# Nanobody mutations at a histidine-rich site on a bacterial 4,5-dioxygenase

A histidine on a strand of the target, a bacterial 4,5-dioxygenase, marked the site examined here, along with further histidines in the neighbouring loops and helix. The binder was a 113-residue nanobody. All structures and binding outcomes were computed, and none was measured.

Target sequence: MTVVFHNIAVIRGYRAHVCFDPSTRATALAVRQALTGCFAVQVGVFHDGPGGPHSSGSFQLGFTPGQFDHVVPWLMLNRQGLDVLVHPLTGDEAGDHVHRAMWLGTPQPLDIDFLRSLPAAAAARSESQPALLTQDSCND

Starting nanobody: QVQLVESGGGLVQPGRSLRLSCAASGYKFEYSDNAWYRQAPGKQRELVASIFAFFEDEYADSVKGRFTISRDNGKNTVYLQMNSLKPEDTAVYYCNVQYFNYWGQGTQVTVSS

Computed backbone of the complex, before any changes:
Amino acid sequence: MTVVFHNIAVIRGYRAHVCFDPSTRATALAVRQALTGCFAVQVGVFHDGPGGPHSSGSFQLGFTPGQFDHVVPWLMLNRQGLDVLVHPLTGDEAGDHVHRAMWLGTPQPLDIDFLRSLPAAAAARSESQPALLTQDSCND
Amino acid sequence: QVQLVESGGGLVQPGRSLRLSCAASGYKFEYSDNAWYRQAPGKQRELVASIFAFFEDEYADSVKGRFTISRDNGKNTVYLQMNSLKPEDTAVYYCNVQYFNYWGQGTQVTVSS
Repeated sequence: MTVVFHNIAVIRGYRAHVCFDPSTRATALAVRQALTGCFAVQVGVFHDGPGGPHSSGSFQLGFTPGQFDHVVPWLMLNRQGLDVLVHPLTGDEAGDHVHRAMWLGTPQPLDIDFLRSLPAAAAARSESQPALLTQDSCND
Repeated sequence: QVQLVESGGGLVQPGRSLRLSCAASGYKFEYSDNAWYRQAPGKQRELVASIFAFFEDEYADSVKGRFTISRDNGKNTVYLQMNSLKPEDTAVYYCNVQYFNYWGQGTQVTVSS
């Protein structure tokens, strides 16, 4: 079988999910406030308790590929022990959370069946037909 | 508390237009992925249109060219413009925030002569 590599240009952006529980909720609020003071990021709802694929509290950040090398290092230093899921946005929510994600701290359980139920963007649907490597595609 | 309120449904004749609105409180649509679904009596809920923060809008084949999803960031509202309505478009229409799975209560659209 031919190994297939994807161009990183398929990544349209990133999301980070900052996880917390009742005992760390105040810490999560402080981290959220500091982030919004430092970066022009998309900030989602601060969701207490289980929601979407998460089994506990979380809040969501969205940022561009150009912000990755500032936002992610800030979280590495300043997440205050909170577990953080960082993943690309390719249009395939389940794949992005499972196969293309990284965790800062301890990975937390996710409802994968819920993620598979989410609509896929057109870019993700075309990914089922891998491109042959006929040109340099690593740095576009 | 996140709340989604749909409006704009009603009874219309075939060929006419309606615009559905989904106003949110406690949540900002600007950078979220949202959808409109519909459910006709005795049928499963089906996806009608999706608006993505980072990708192009998507539509069910049955509504392409007739329906347009959009959002107004200033009003924190997602819209579904429905043109050239057909009796088969009769359903309860639901607004959805996809990731955290928030749903509105629905608005009835009835297309009949």

Residues were numbered sequentially along each chain, without an antibody numbering scheme. Every mutation was in the nanobody, and each variant was built on and compared with the reference, the best design up to that point.

## E58T, Q98R and Y99D

This variant appeared to bind less strongly than the reference in the prediction. In the starting nanobody, CDR2 Glu58 formed a salt bridge with target Arg125, CDR3 Gln98 lay against target Pro119, and CDR3 Tyr99 hydrogen-bonded to target His17, His54 and His97. The variant could not be placed reliably. Aspartate lacks the reach and ring of tyrosine, a plausible cause, although the mutations were not separated.

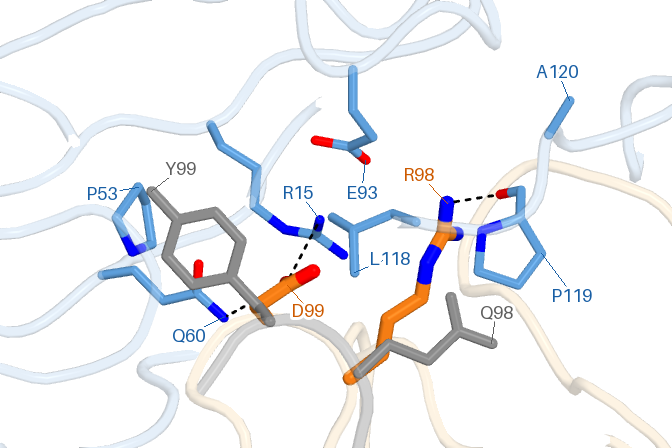
Y99D and Q98R near target Arg15, Glu93 and Pro119, with old side chains in gray, new ones in orange and target residues in blue. These views use one predicted model apiece and draw its polar contacts as dashes; the text counts only contacts that most of the models share.

## F54L

For F54L alone, predicted binding worsened sharply. The CDR2 phenylalanine had rested against target Arg12, Gly13, Gln42 and Leu89, with a backbone hydrogen bond to Arg12. No dependable binding mode emerged with leucine, suggesting that a smaller, branched hydrophobe could not replace the flat ring.

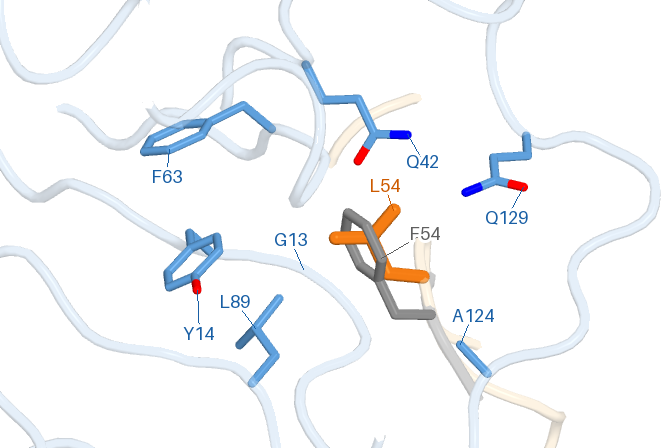
F54L with target Gly13, Gln42, Phe63 and Leu89.

## Y31L, S32I, E58D and Y99R

Taking on these mutations led to a large predicted loss of binding. In CDR1, Tyr31 had contacted target Gln42 and made a backbone hydrogen bond to Arg15, which the binder's Ser32 only grazed. The variant's placement was uncertain. Arginine at 99 may have been a poor match for the target histidines, but the other changes could also have contributed.

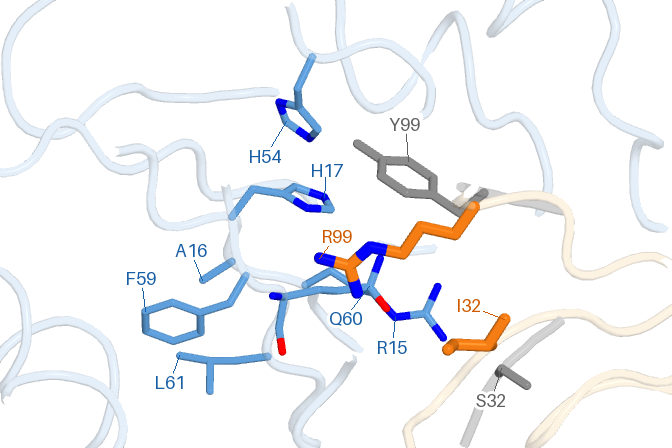
Y99R and S32I overlaid on the earlier design's pose, near target Arg15, His17, His54 and Gln60.

## F55M, Q98D and Y99K

The model indicated that this variant bound far less strongly than the reference, and gave it no reliable position. CDR2 Phe55 had covered target Arg12, the Leu89–Gly91 loop, Ala121 and Ala123. Flexible side chains replaced both this ring and that of Tyr99, while aspartate at 98 may have been repelled by target Glu93.

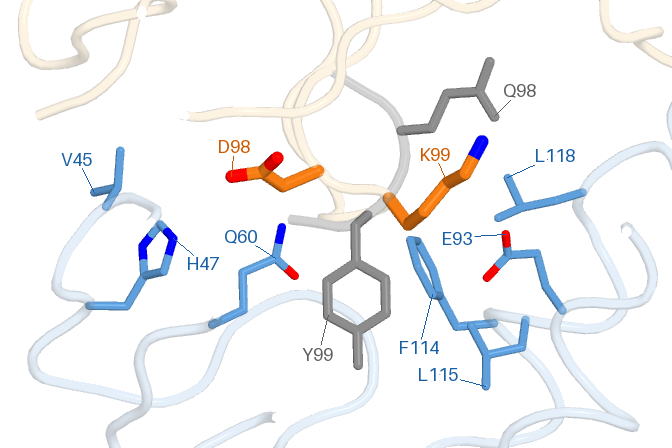
Y99K and Q98D with target His47, Gln60, Glu93 and Leu115.

## Y27W, D33Y, F54R and N101F

With this combination, computed binding fell steeply. The binder's Tyr27 had touched target Val45, Asp33 lay near the like-charged target Glu93, and Asn101 met target Phe114. No trustworthy complex was obtained. Arginine at 54 would put a positive charge beside target Arg12, though the added bulk elsewhere might have mattered as much.

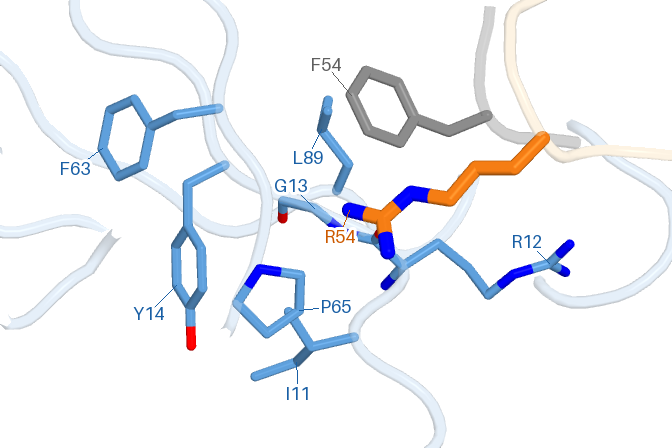
F54R overlaid on the earlier design's pose, near target Arg12, Gly13, Phe63 and Leu89.

## E56D

Introducing E56D brought a predicted improvement in binding. The mutation shortened a CDR2 side chain while keeping its charge. Neither glutamate nor aspartate contacted the target consistently, so the contacts did not explain the gain. This variant became the reference.

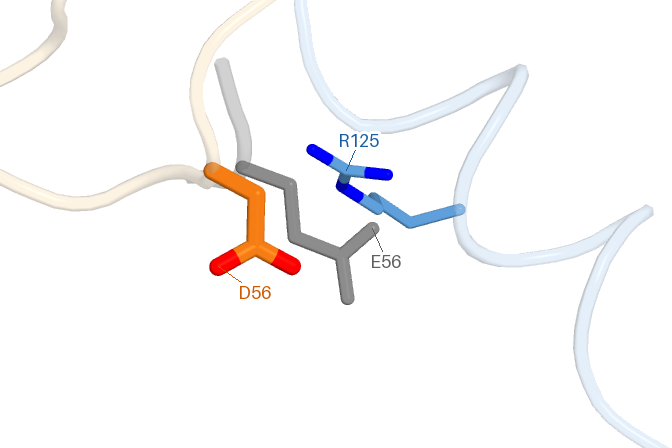
E56D with target Arg125.

## Y31I, F54L and N101M

This variant was expected to bind much less strongly than the reference. The binder's Phe54 now also reached target Gly62 and Phe63, while Tyr31 and Asn101 still met target Gln42 and Phe114, respectively. The mutant had no well-defined binding mode. This agreed with the result for F54L alone and left the other mutations unresolved.

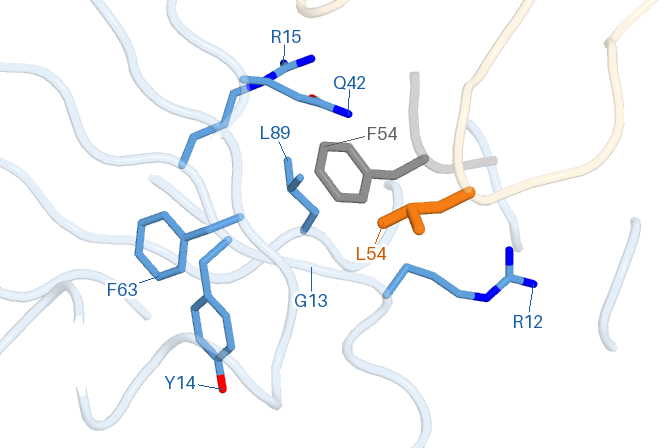
F54L overlaid on the earlier design's pose, near target Arg12, Gly13, Gln42 and Leu89.

## Y31F, Q98R and Y99D

Here, modelled binding worsened markedly, and the nanobody could not be positioned with confidence. Y31F removed only a hydroxyl from a residue that hydrogen-bonded through its backbone. Y99D removed a ring lying against target His17, Pro53, His54 and His97, and seemed the more disruptive change, although it was again paired with Q98R.

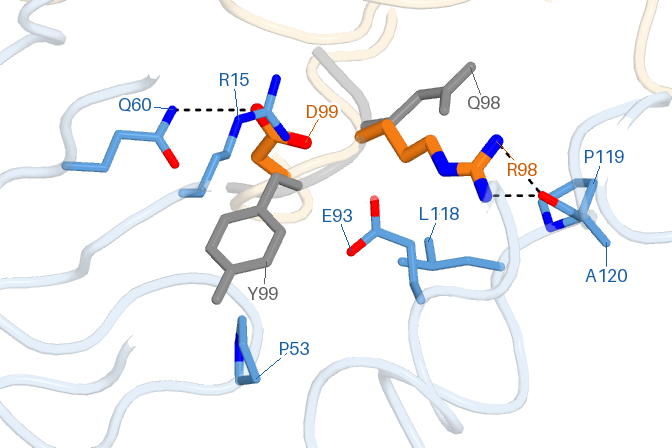
Y99D and Q98R with target Arg15, Pro53, Glu93 and Pro119.

## F55L, E58V and Q98R

These mutations together produced a gain in predicted binding. Where the binder's Gln98 had simply touched target Pro119, Arg98 hydrogen-bonded to its backbone, lay along Leu118 and formed a salt bridge with Glu93. In CDR2, Glu58 had by then only brushed the target's alanine-rich loop, whereas Val58 sat against Ala121 and Ala122, a good nonpolar match. Leu55 exchanged the broad contacts of phenylalanine for target Ala124.

The binder's Asp56 also gained a salt bridge with target Arg12, and Tyr99 reached target Leu115. No single mutation could be credited, but Arg98 was evidently compatible with the site when Tyr99 was present. All three were carried into the new reference.

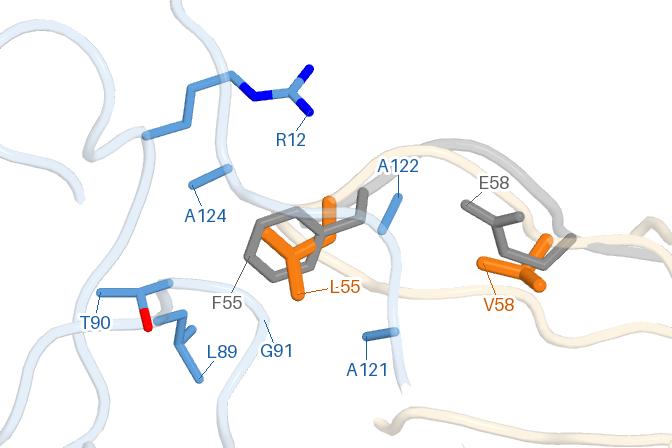
F55L and E58V with target Leu89, Ala121, Ala122 and Ala124.

## S32W, F100H and Y102H

This variant seemed, by computation, to bind far more weakly than the reference. In CDR3, Phe100 had lain against target His47, Gly51 and Gln60, and Tyr102 had both touched and hydrogen-bonded to His47. No convincing complex was found. The smaller, more polar histidines may have covered this surface poorly, or tryptophan at 32 may have crowded target Arg15.

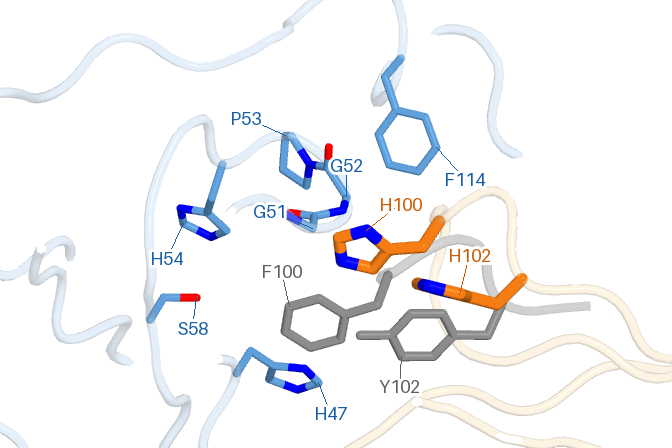
F100H and Y102H overlaid on the earlier design's pose, near target His47, Gly51 and Ser58.

## D33E, Y99T, N101W and Y102L

For this set, predicted binding dropped sharply and the docking was uncertain. In the reference, the binder's Asp33 formed a salt bridge with target Arg15 while remaining close to Glu93, a balance that a longer acid might upset. Threonine at 99 kept a hydroxyl but probably could not reach the target histidines, and leucine at 102 could not hydrogen-bond to target His47 through its side chain. The separate effects, including that of N101W beside target Phe114, were unknown.

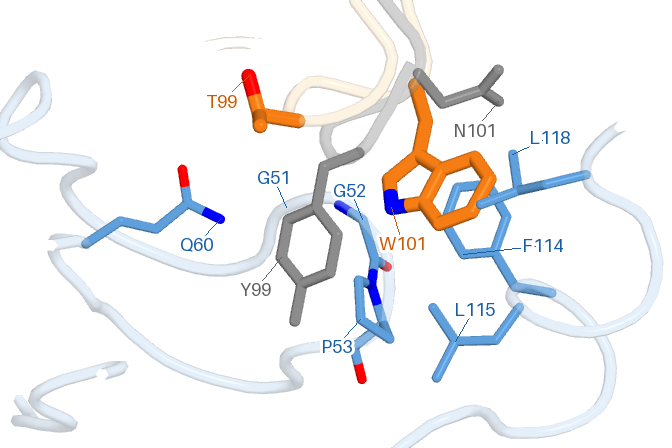
Y99T and N101W overlaid on the earlier design's pose, near target Pro53, Gln60, Phe114 and Leu115.

## F54L with Leu55, Asp56, Val58 and Arg98

Adding F54L to this reference resulted in a predicted loss of binding. Leucine kept contact with target Gln42 and Leu89 but lost Arg12, Gly13, Gly62 and Phe63. The binder's Leu55 picked up target Arg12 and Leu89, while Tyr99 lost target Leu115. The neighbouring leucine apparently made up only part of the surface that the ring had covered.

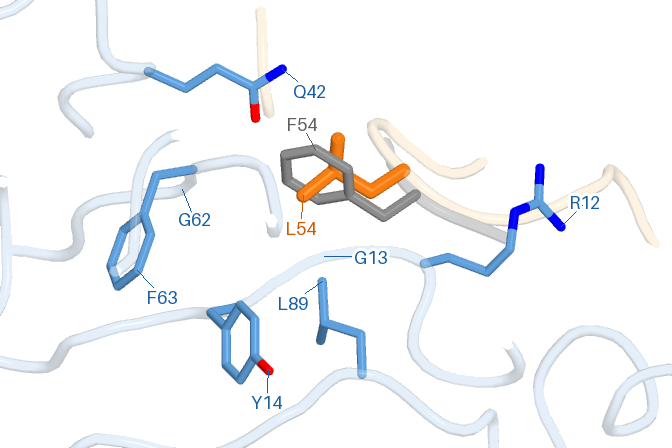
F54L with target Arg12, Gly13, Gly62, Phe63 and Leu89.

## F52Y, L55V, V58I and N101D

This variant was predicted to bind far less strongly than the reference. The binder's Phe52, Leu55 and Val58 had together contacted target Ala121, Ala122 and Ala124, and N101D placed a charge near target Phe114. The CDR2 changes were conservative, yet no reliable arrangement was found, and the contacts did not identify a cause.

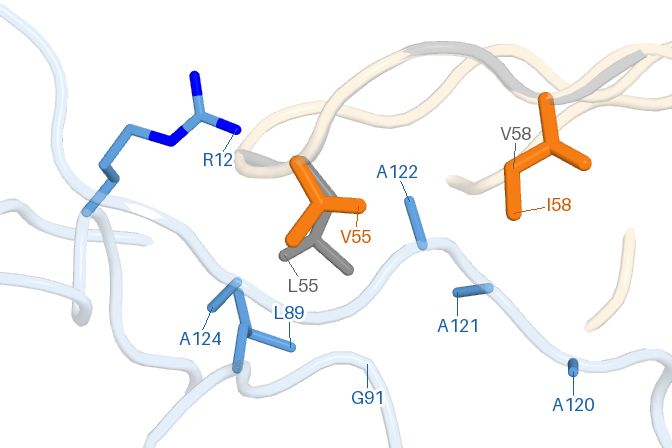
L55V and V58I overlaid on the earlier design's pose, near target Gly91, Ala121, Ala122 and Ala124.

## K28S, E30S, Y31F and F100Y

With these mutations, computed binding improved. The binder's Tyr100 retained the phenylalanine's contacts with target His47, Gly51 and Gln60 and added a hydrogen bond to Ser58, as its new hydroxyl would allow. In CDR1, Ser30 met target Gln42 where glutamate had made no consistent contact, and Ser28 largely gave up the lysine's contact with target Val45. Phe31 preserved the interactions of tyrosine, and Leu55 gained target Gly91.

The added hydrogen bond was a plausible contributor but was not tested alone. This variant became the reference.

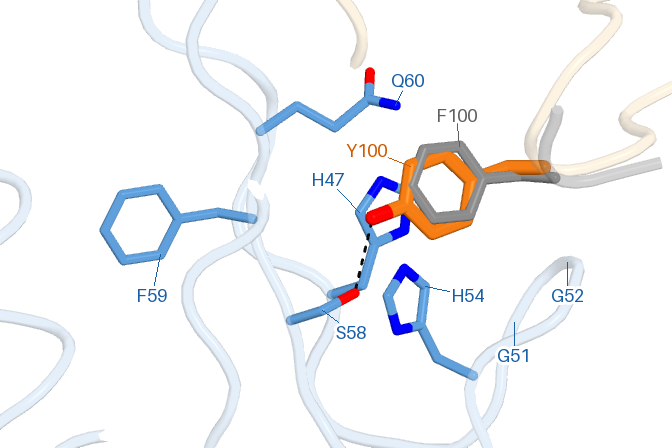
F100Y with target His47, Gly51, Ser58 and Gln60.

## F29L, V58N and Y99D

Taking on this combination caused a large loss of modelled binding. The binder's Asp99 formed a salt bridge with target Arg15 and a hydrogen bond with Gln60, but abandoned the histidines. Asn58 only skimmed the target alanines, Leu55 lost target Gly91, and residue 29 had no stable contact before or after. The new polar interactions apparently did not offset the lost ring and nonpolar contacts.

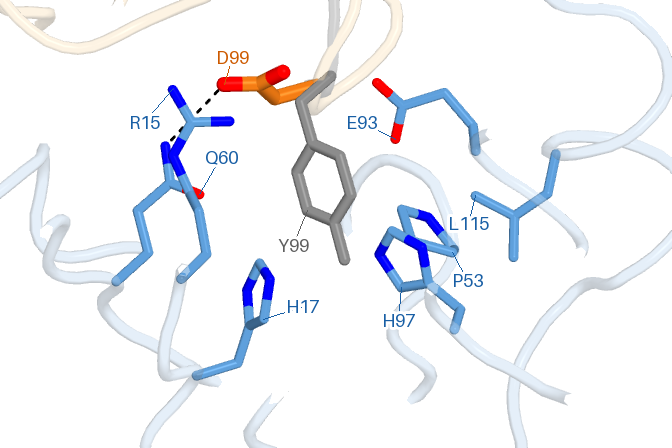
Y99D with target Arg15, His17, Gln60 and His97.

## F52V, F54Y, L55Q and R98M

The prediction indicated that this variant bound less strongly than the reference. The binder's Tyr54 kept the ring contacts and hydrogen-bonded to the backbone of target Phe63, with a backbone bond to Arg12 as well, and Gln55 bonded to the backbone of target Leu89. However, Val52 lost target Ala121, and Met98 touched only target Pro119, giving up the salt bridge with Glu93. Phe31 also lost its bond to target Arg15. These losses probably outweighed the new hydrogen bonds, leaving the merit of F54Y itself open.

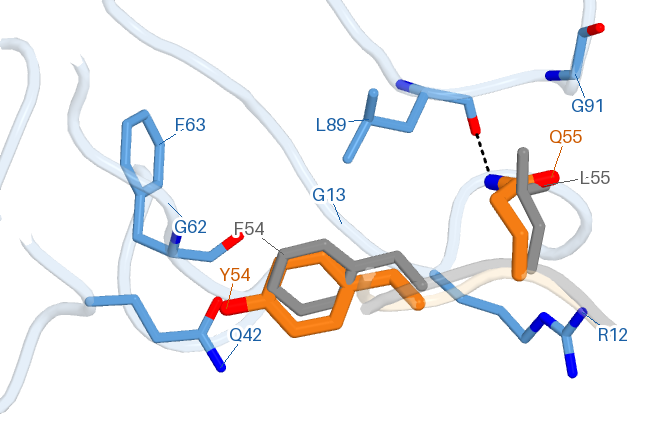
F54Y and L55Q with target Arg12, Gly62, Phe63 and Leu89.

## Y99F

For Y99F alone, predicted binding worsened greatly. The ring still lay against target His17, Pro53, His54 and Gln60, but the hydrogen bonds to His54 and His97 disappeared, as did contact with His97 and Leu115. The binder's Leu55 and Tyr100 also lost target Gly91 and Gln60, respectively. Since only a hydroxyl had been removed, its bonds to the histidines appeared to anchor the interface.

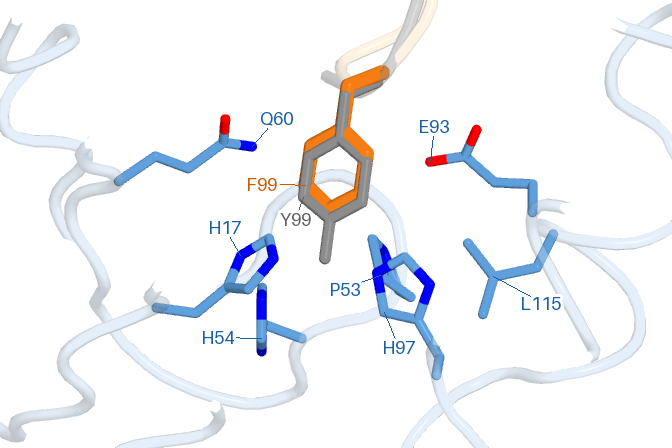
Y99F with target His17, His54, His97 and Leu115.

## The resulting design and the preferences of the site

The best design carried K28S, E30S, Y31F, F55L, E56D, E58V, Q98R and F100Y. It had a confidently modelled interface and was predicted to bind far better than the starting nanobody.

Final nanobody: QVQLVESGGGLVQPGRSLRLSCAASGYSFSFSDNAWYRQAPGKQRELVASIFAFLDDVYADSVKGRFTISRDNGKNTVYLQMNSLKPEDTAVYYCNVRYYNYWGQGTQVTVSS

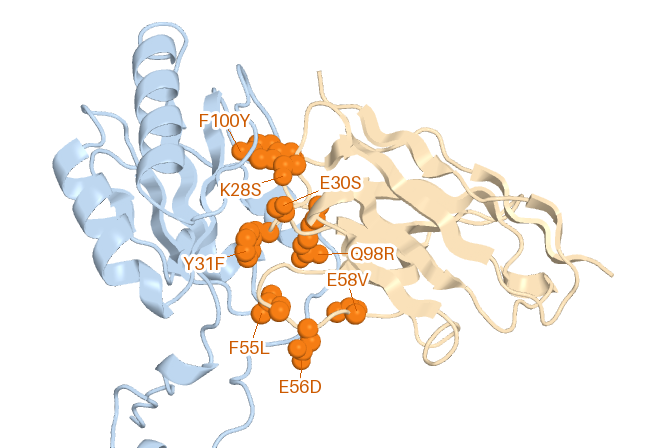
The final complex, with the target in pale blue, the binder in pale orange and side chains that differ from the start as orange spheres.

The predictions most clearly favored two binder residues: tyrosine at 99, with its hydroxyl reaching target His54 and His97, and phenylalanine at 54, spread across target Arg12, Gly13, Gly62, Phe63 and Leu89. Aspartate at 56 was also favored on its own and, in the final model, paired with target Arg12 and Arg125.

Evidence from combined mutations supported arginine at 98 opposite target Glu93, tyrosine at 100 near target His47 and Ser58, and leucine at 55 and valine at 58 against the target's alanine-rich loop. Every improved design also kept aromatic rings at binder positions 31, 52 and 102, Asp33 near target Arg15, and Asn101 against target Phe114.

The changes to avoid, according to the predictions, were leucine at 54 and any tested replacement of Tyr99, whether charged, small or merely lacking the hydroxyl.